# Designing a minibinder against an archaeal PIN domain

The target is a PIN domain protein from Euryarchaeota, and the sequence shown may be just one domain of it.

Target sequence: MDKVFVDSGIFVTHCMIADNKLVRLLERYELFTTPNVIEESFYKSLFLRAETVYGKSSRYILKEKYLKEQRSFKPVYTYFADFLKQLTHLNALEIISTNKDIILTSIELSWRYKLLPNDALIAATCKHYGIKRIATLDSDFKRVEFLKVIEP

The binding site is mostly helical and mixes nonpolar, polar and charged side chains. A 90-residue minibinder meets it with two helices and nearby loops.

Starting binder sequence: KKKKKINKKVLAFLQFQFSQDVVHAKEIIEDKDLSKKEKAFLLKEIYKILDGIEEFLEEYDTDDEELKKLKEEIDEVLKELKKMIKKLKK

The two are predicted to dock like this:
Amino acid sequence: MDKVFVDSGIFVTHCMIADNKLVRLLERYELFTTPNVIEESFYKSLFLRAETVYGKSSRYILKEKYLKEQRSFKPVYTYFADFLKQLTHLNALEIISTNKDIILTSIELSWRYKLLPNDALIAATCKHYGIKRIATLDSDFKRVEFLKVIEP
Amino acid sequence: KKKKKINKKVLAFLQFQFSQDVVHAKEIIEDKDLSKKEKAFLLKEIYKILDGIEEFLEEYDTDDEELKKLKEEIDEVLKELKKMIKKLKK
Repeated sequence: MDKVFVDSGIFVTHCMIADNKLVRLLERYELFTTPNVIEESFYKSLFLRAETVYGKSSRYILKEKYLKEQRSFKPVYTYFADFLKQLTHLNALEIISTNKDIILTSIELSWRYKLLPNDALIAATCKHYGIKRIATLDSDFKRVEFLKVIEP
Repeated sequence: KKKKKINKKVLAFLQFQFSQDVVHAKEIIEDKDLSKKEKAFLLKEIYKILDGIEEFLEEYDTDDEELKKLKEEIDEVLKELKKMIKKLKK
């Protein structure tokens, strides 16, 4: 099976709006991601949950409400934990770590392709491990010549 | 138009997701600290997820007995959720 790197937008839409994109990727590809994408996905899901529940969201609103009204966020915790458990159980998602060489490369790719640090780290990880495809909702990866953007 | 056979990993993934959604629905129903409005809201979110799974499964051939069973179980839970959501809105 062809390899694909899964970006945070795919995980967020799976968890928040019952989108089928992740499931379609699972059918066709060997799935890869990194701990920083998982962390970003969880944070974005909490951020969007705050907007749904309270009508607006910010770093400060999220921090306050997560501390004082954490139960409002339980659906995000539940859904996010469940999909990771299932993907791990099926050996359907490989979470690959970063290293010094990837970090240094990411700084160069950030400058070369005008990518902000998180996106540059993703591109550098893909380059390091020979992953040529990325599933993302972010058009910025279209500037990266060694990556093919997959939209499921 | 001929429907495709379901991938085993996809089926297993959706079977697990369904079972967890049922557990979460039961936890919501039994939670004494939630108001009727809060329960109705949360159960509607689960309903939408299960309805989405049911729509996705329409793309596949029903020759697989496990797929057929999953579709039947989802349909039953959707009907039960609809009834409960109606009761909670009264």

All structures and binding outcomes here come from computation, and none has been measured. Each design is made by mutating the best design so far, so mutation names always refer to the binder.

## The first helix and its surroundings

What does D21N, in the binder's first helix, do? The design ranks about level with the start, which is retained. Binder Asp21 only grazes target Tyr79, and Asn21 has no lasting contact, while binder Ile49 loses its packing against that tyrosine. The charge at this peripheral position seems to matter little.

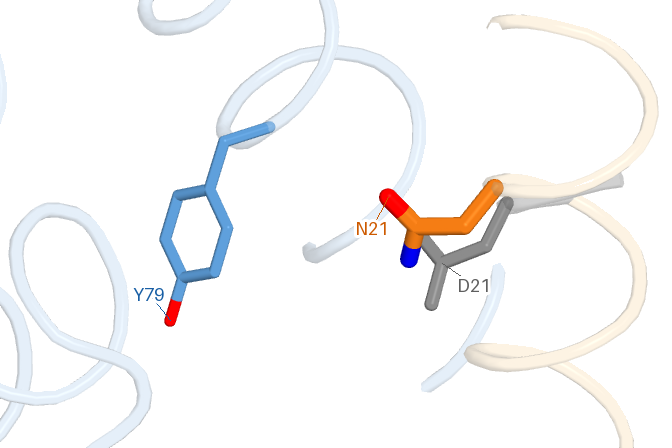
D21N near target Tyr79, with the old side chain in gray, the new one in orange and target residues in blue. These views use one predicted model apiece and draw its polar contacts as dashes; a bond that most other predictions lack is treated as absent in the text.

How does K9T, earlier in the same helix, fare? It outperforms the start in silico and becomes the best design so far. Binder Lys9 merely brushes target Leu26, Leu90 and Asn91, whereas Thr9 packs against Leu90. A short side chain bearing a methyl group may suit these leucines better than a flexible, charged one. The contact between binder Ile49 and target Tyr79 is again lost.

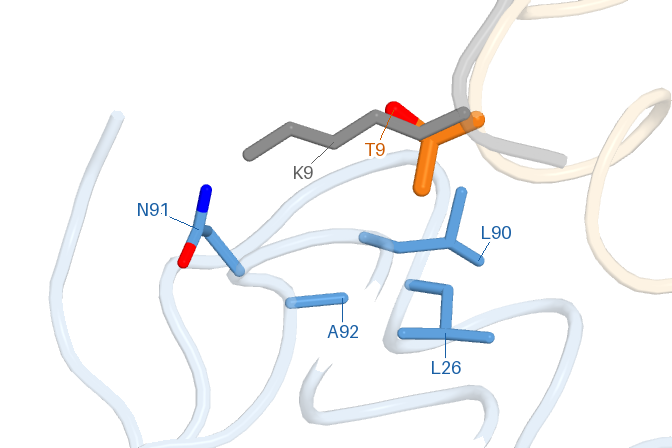
K9T with target Leu26, Leu90, Asn91 and Ala92.

What follows when Q20N shortens a first-helix amide by one carbon? The ranking hardly moves, and the mutation is set aside. Binder Asn20 rests against target Asp82, which Gln20 only skims, but the closer contact brings no evident advantage.

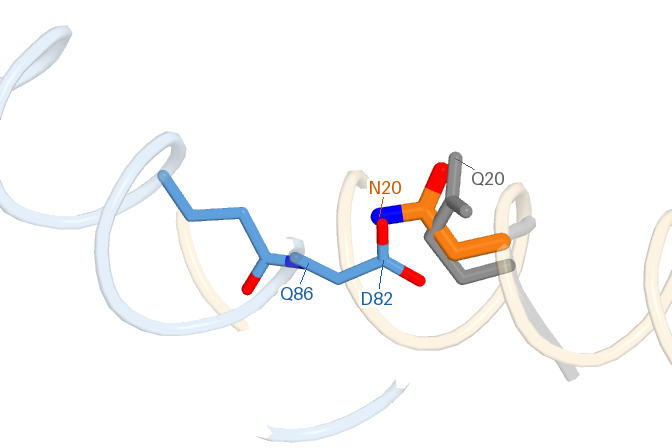
Q20N with target Asp82 and Gln86.

What about F13Y + Q20N + G52S, which alters both helices? The modelled interface improves, and all three mutations are carried forward. Binder Tyr13 keeps the phenylalanine's packing against target His14, Leu26, Phe83 and Leu87, adds Val23, Gln86 and Leu90, and forms a hydrogen bond to His14. In the second helix, where Gly52 has no stable contact, binder Ser52 hydrogen-bonds to target Asn20 and the backbone of target Ala18.

Target Asp82 gains packing from binder Asn20 and a hydrogen bond from binder His24, while losing binder Phe16. Since Q20N alone changes little, the two new hydroxyl groups are plausible contributors, but their effects cannot be separated.

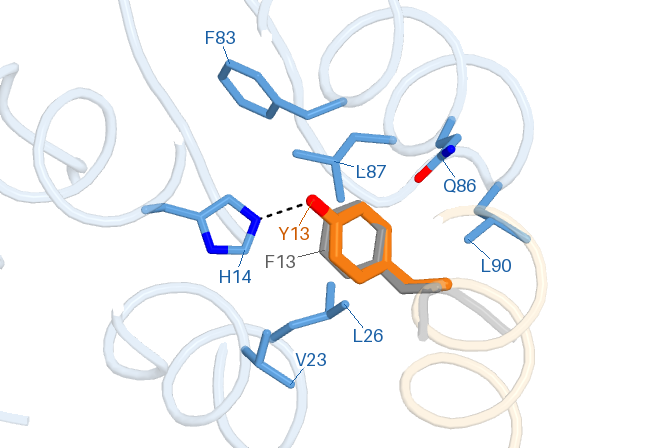
F13Y among target His14, Val23, Leu26, Phe83, Gln86, Leu87 and Leu90.

How does N7G + Y13H + I49V compare? It ranks far lower than the best design so far and is dropped. Binder His13 retains only target Leu26 and Phe83 from the tyrosine's broad set of partners, and the hydrogen bond to His14 disappears. In the opening loop, binder Gly7 loses the asparagine's contact with target Glu27, while binder Val49 keeps target Ala18 but loses Tyr79.

Contacts also shift elsewhere: binder Thr9 leaves its leucine partners, for example, and binder Glu27 gains a salt bridge with target Lys74. The smaller, more polar ring at position 13 is a reasonable suspect, though this design does not isolate it.

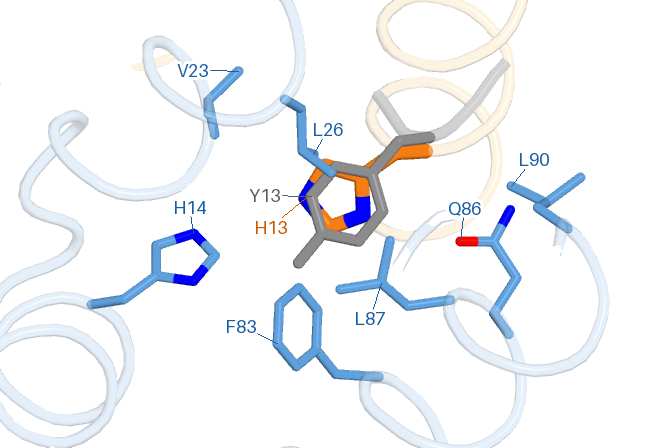
Y13H with target His14, Leu26, Phe83 and their neighbors.

What happens with Y13D alone? The mutation is computed to be strongly unfavorable, so binder Tyr13 stays. The binder can no longer be placed on the target with confidence, leaving no new contacts to inspect. Aspartate probably fails to replace the ring's packing, and burying its charge among the target's leucines and Phe83 would be costly.

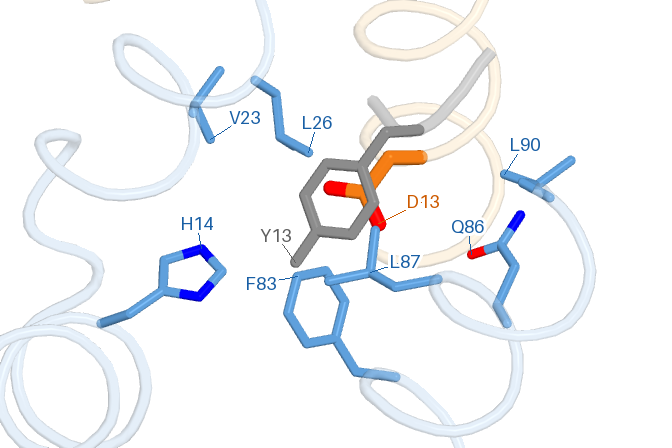
Y13D with target residues including His14, Leu26, Phe83 and Leu87.

What does A12T do, one position earlier? It ranks about the same and is not kept. Either side chain at binder position 12 lies against target Leu90, although binder Thr9 now loses its contact with that leucine. The added bulk finds no new partner.

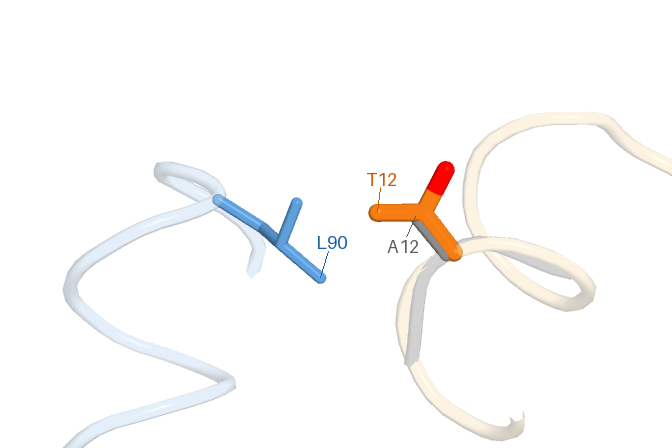
A12T beside target Leu90.

## Around target Val23, Leu26 and Glu27

How does A12M + E45I + Y60F fare, with its more hydrophobic side chains? The modelled interface deteriorates sharply, and the set is discarded. Binder Met12 touches target Leu90 as alanine does. In the second helix, Ile45 gives up the salt bridge from binder Glu45 to target Arg49. In a binder loop, Phe60 still lies against target Glu27 but lacks the tyrosine's hydrogen bond to it.

Among other shifts, binder His24 loses its hydrogen bond to target Asp82, and binder Phe41 gains contact with target Thr52. Depriving charged target residues of polar partners may explain the decline, but no single mutation can be blamed.

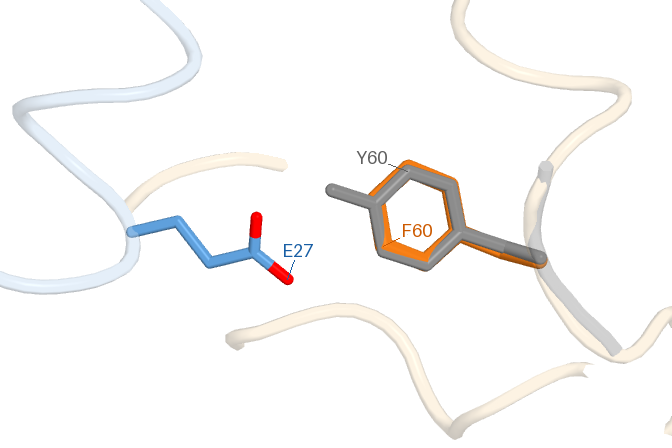
Y60F beside target Glu27.

What is the effect of K4W + N7H + Q17I, spanning the opening loop and first helix? This design underperforms in silico and is not kept. Binder Trp4 finds no stable contact to replace the salt bridge from Lys4 to target Glu27. Binder His7 keeps the packing against Glu27 and adds target Met1, while binder Ile17 loses the glutamine's faint contacts with target His14, Tyr79 and Gln86. The missing salt bridge could contribute, but the contacts do not single out a cause.

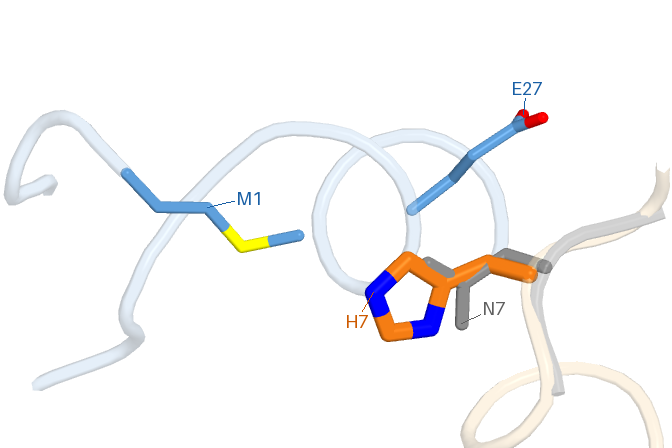
N7H with target Met1 and Glu27.

What if V10F places a ring in the first helix? The design is predicted to bind far more weakly, so valine remains. Binder Val10 nestles against target Val23, Leu26 and Glu27, whereas the Phe10 design yields no reliable bound arrangement. The likely reading is that a space suited to valine cannot hold phenylalanine.

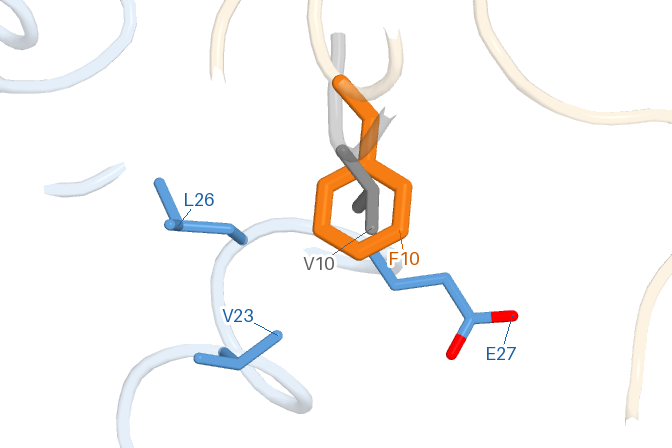
V10F with target Val23, Leu26 and Glu27.

Where does Y13L + S52G + E59Q rank? It ranks much lower and is rejected. Its position on the target is too uncertain to describe. The mutations remove the ring and hydroxyl of binder Tyr13, the Ser52 hydroxyl near target Ala18 and Asn20, and the charge that pairs binder Glu59 with target Arg24. Any or all of these losses could matter.

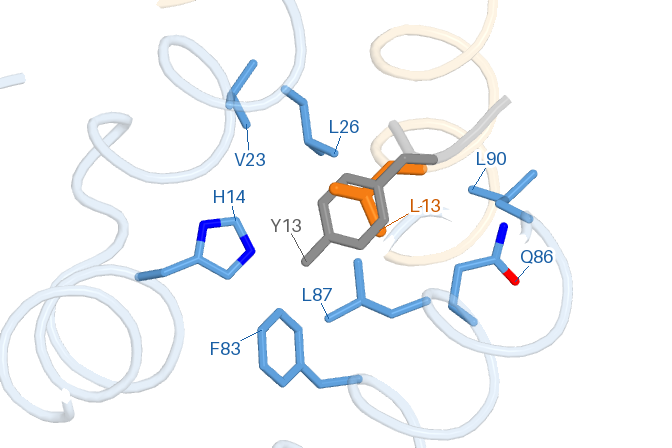
Y13L with target residues including His14, Val23, Leu26 and Phe83.

## The flanks of the binding face

What does I49V do by itself in the second helix? The computed result is essentially unchanged, and isoleucine stays. Binder Ile49 reaches target Ala18 and Tyr79, while the shorter valine reaches only Ala18. The Tyr79 contact therefore looks dispensable, which suggests that the large drop with N7G + Y13H + I49V involves one or both of the other mutations.

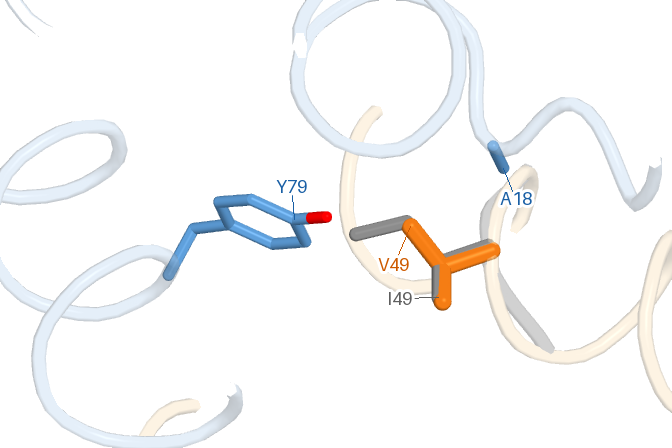
I49V with target Ala18 and Tyr79.

What happens when F16G removes a side chain from the first helix? The design is predicted to bind more tightly and becomes the best design so far. Binder Phe16 lies against target Gln86, His89 and Leu90, whereas Gly16 only brushes Gln86. Lost packing does not explain a gain. Perhaps the ring hinders the helix from settling against the target, but that is conjecture.

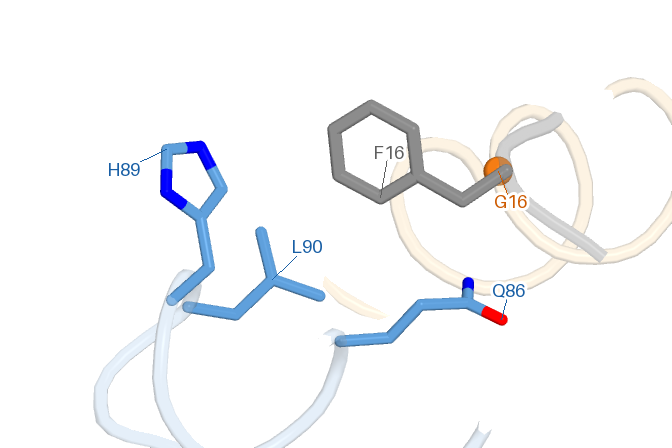
F16G with target Gln86, His89 and Leu90.

How does K48R, in the second helix, compare? It is about neutral in silico and is left out. Neither lysine nor arginine at binder position 48 holds a lasting contact with the target, so exchanging one positive side chain for another apparently has little to act on.

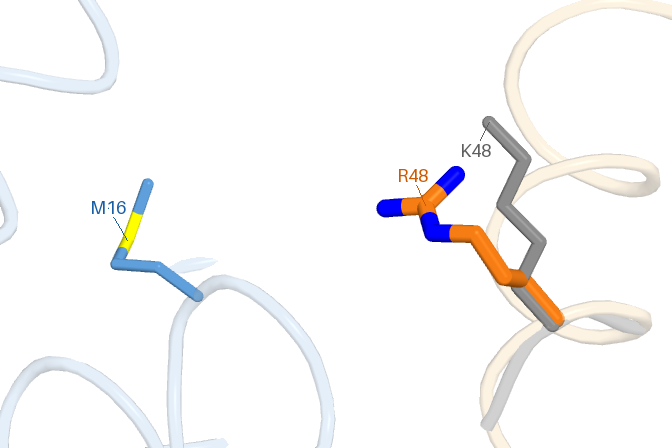
K48R with target Met16.

What comes of K4I + Q17L + F41E? The design roughly ties with the best design so far, which stays in place. Binder Ile4 loses the salt bridge to target Glu27, and binder Glu41 loses the phenylalanine's light touch on target Arg49 and Thr52. Binder Leu17 packs against target Asp82 and Phe83, where glutamine only skims His14 and Gln86.

Packing elsewhere is both gained and lost, and binder Asp21 comes near the like charge of target Asp82. These effects may cancel. Losing the Lys4 salt bridge evidently need not lower the ranking, so it is an incomplete explanation for K4W + N7H + Q17I.

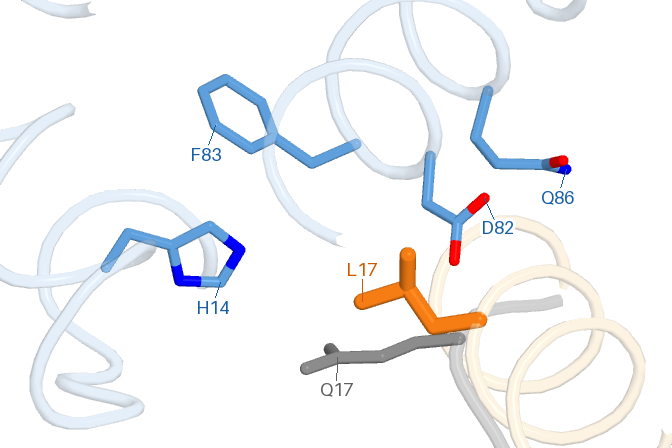
Q17L with target His14, Asp82, Phe83 and Gln86.

What does F56V do in the second helix? The modelled interface is about as good as before, and phenylalanine is retained. Binder Phe56 covers target Asn20, Val23 and Arg24, while Val56 reaches only Asn20. Binder Thr9 and Val10 also lose some packing, and binder Lys4 gains some against target Glu27. The contacts leave it unclear why these losses cost so little.

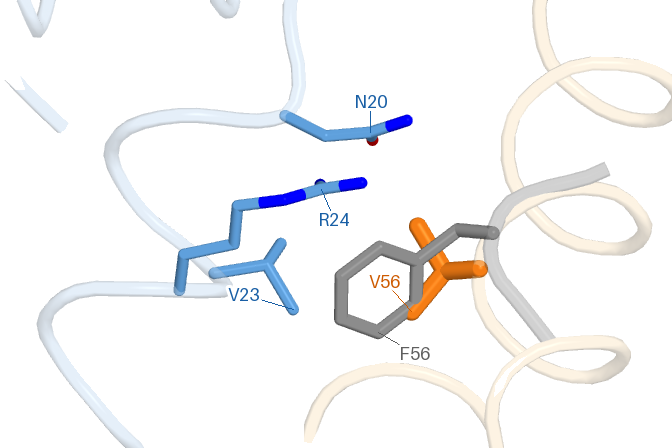
F56V with target Asn20, Val23 and Arg24.

How does D33E fare, in the loop between the two helices? It leaves the ranking much the same and is not adopted. Both Asp33 and Glu33 of the binder form a salt bridge with target Arg71, suggesting that this pairing accepts either length of acidic side chain.

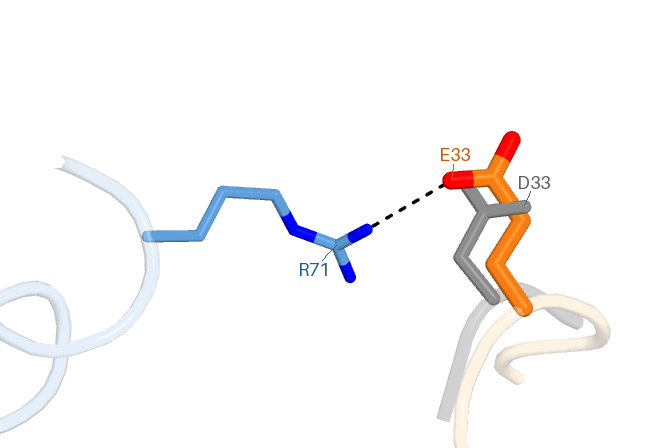
D33E beside target Arg71.

## The interface as a whole

The best design overall carries K9T + F13Y + F16G + Q20N + G52S. It ranks far higher than the start, and its interface is predicted with confidence.

Final binder sequence: KKKKKINKTVLAYLQGQFSNDVVHAKEIIEDKDLSKKEKAFLLKEIYKILDSIEEFLEEYDTDDEELKKLKEEIDEVLKELKKMIKKLKK

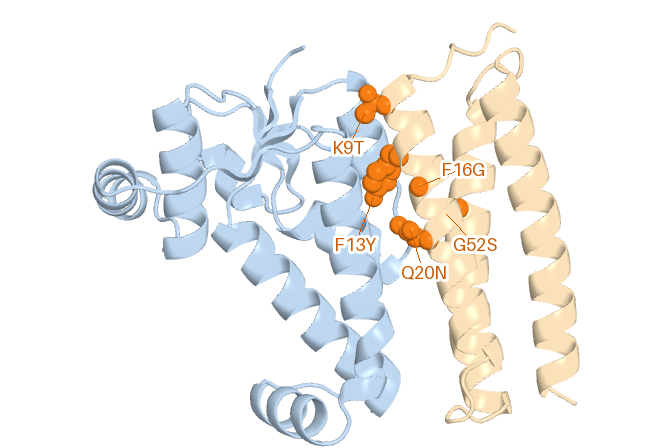
The final complex, with the target in pale blue, the binder in pale orange and side chains that differ from the start as orange spheres.

The predictions favor a large aromatic residue at binder position 13, where tyrosine covers the target's nonpolar patch around Leu26, Phe83 and Leu87 and hydrogen-bonds to His14. Nearby they favor compact binder residues: threonine at 9, valine at 10 and glycine at 16. Serine at 52 supplies hydrogen bonds to the target loop bearing Ala18 and Asn20, although its benefit is seen only together with Tyr13.

Around this center, the favored design gives the target's charges complementary partners. Binder Glu45 meets target Arg49, Glu59 meets Arg24, Asp31 and Asp33 meet Arg71, and Lys4 and Tyr60 meet Glu27. The individual worth of these pairs remains unresolved. The single substitutions tried at binder positions 12, 20, 21, 33, 48, 49 and 56 make little computed difference.

The predictions argue most directly against aspartate at position 13 and a bulky ring at position 10. With less certainty, because the evidence comes from combined mutations, they also discourage histidine or leucine at 13 and nonpolar replacements for binder Glu45 and Tyr60.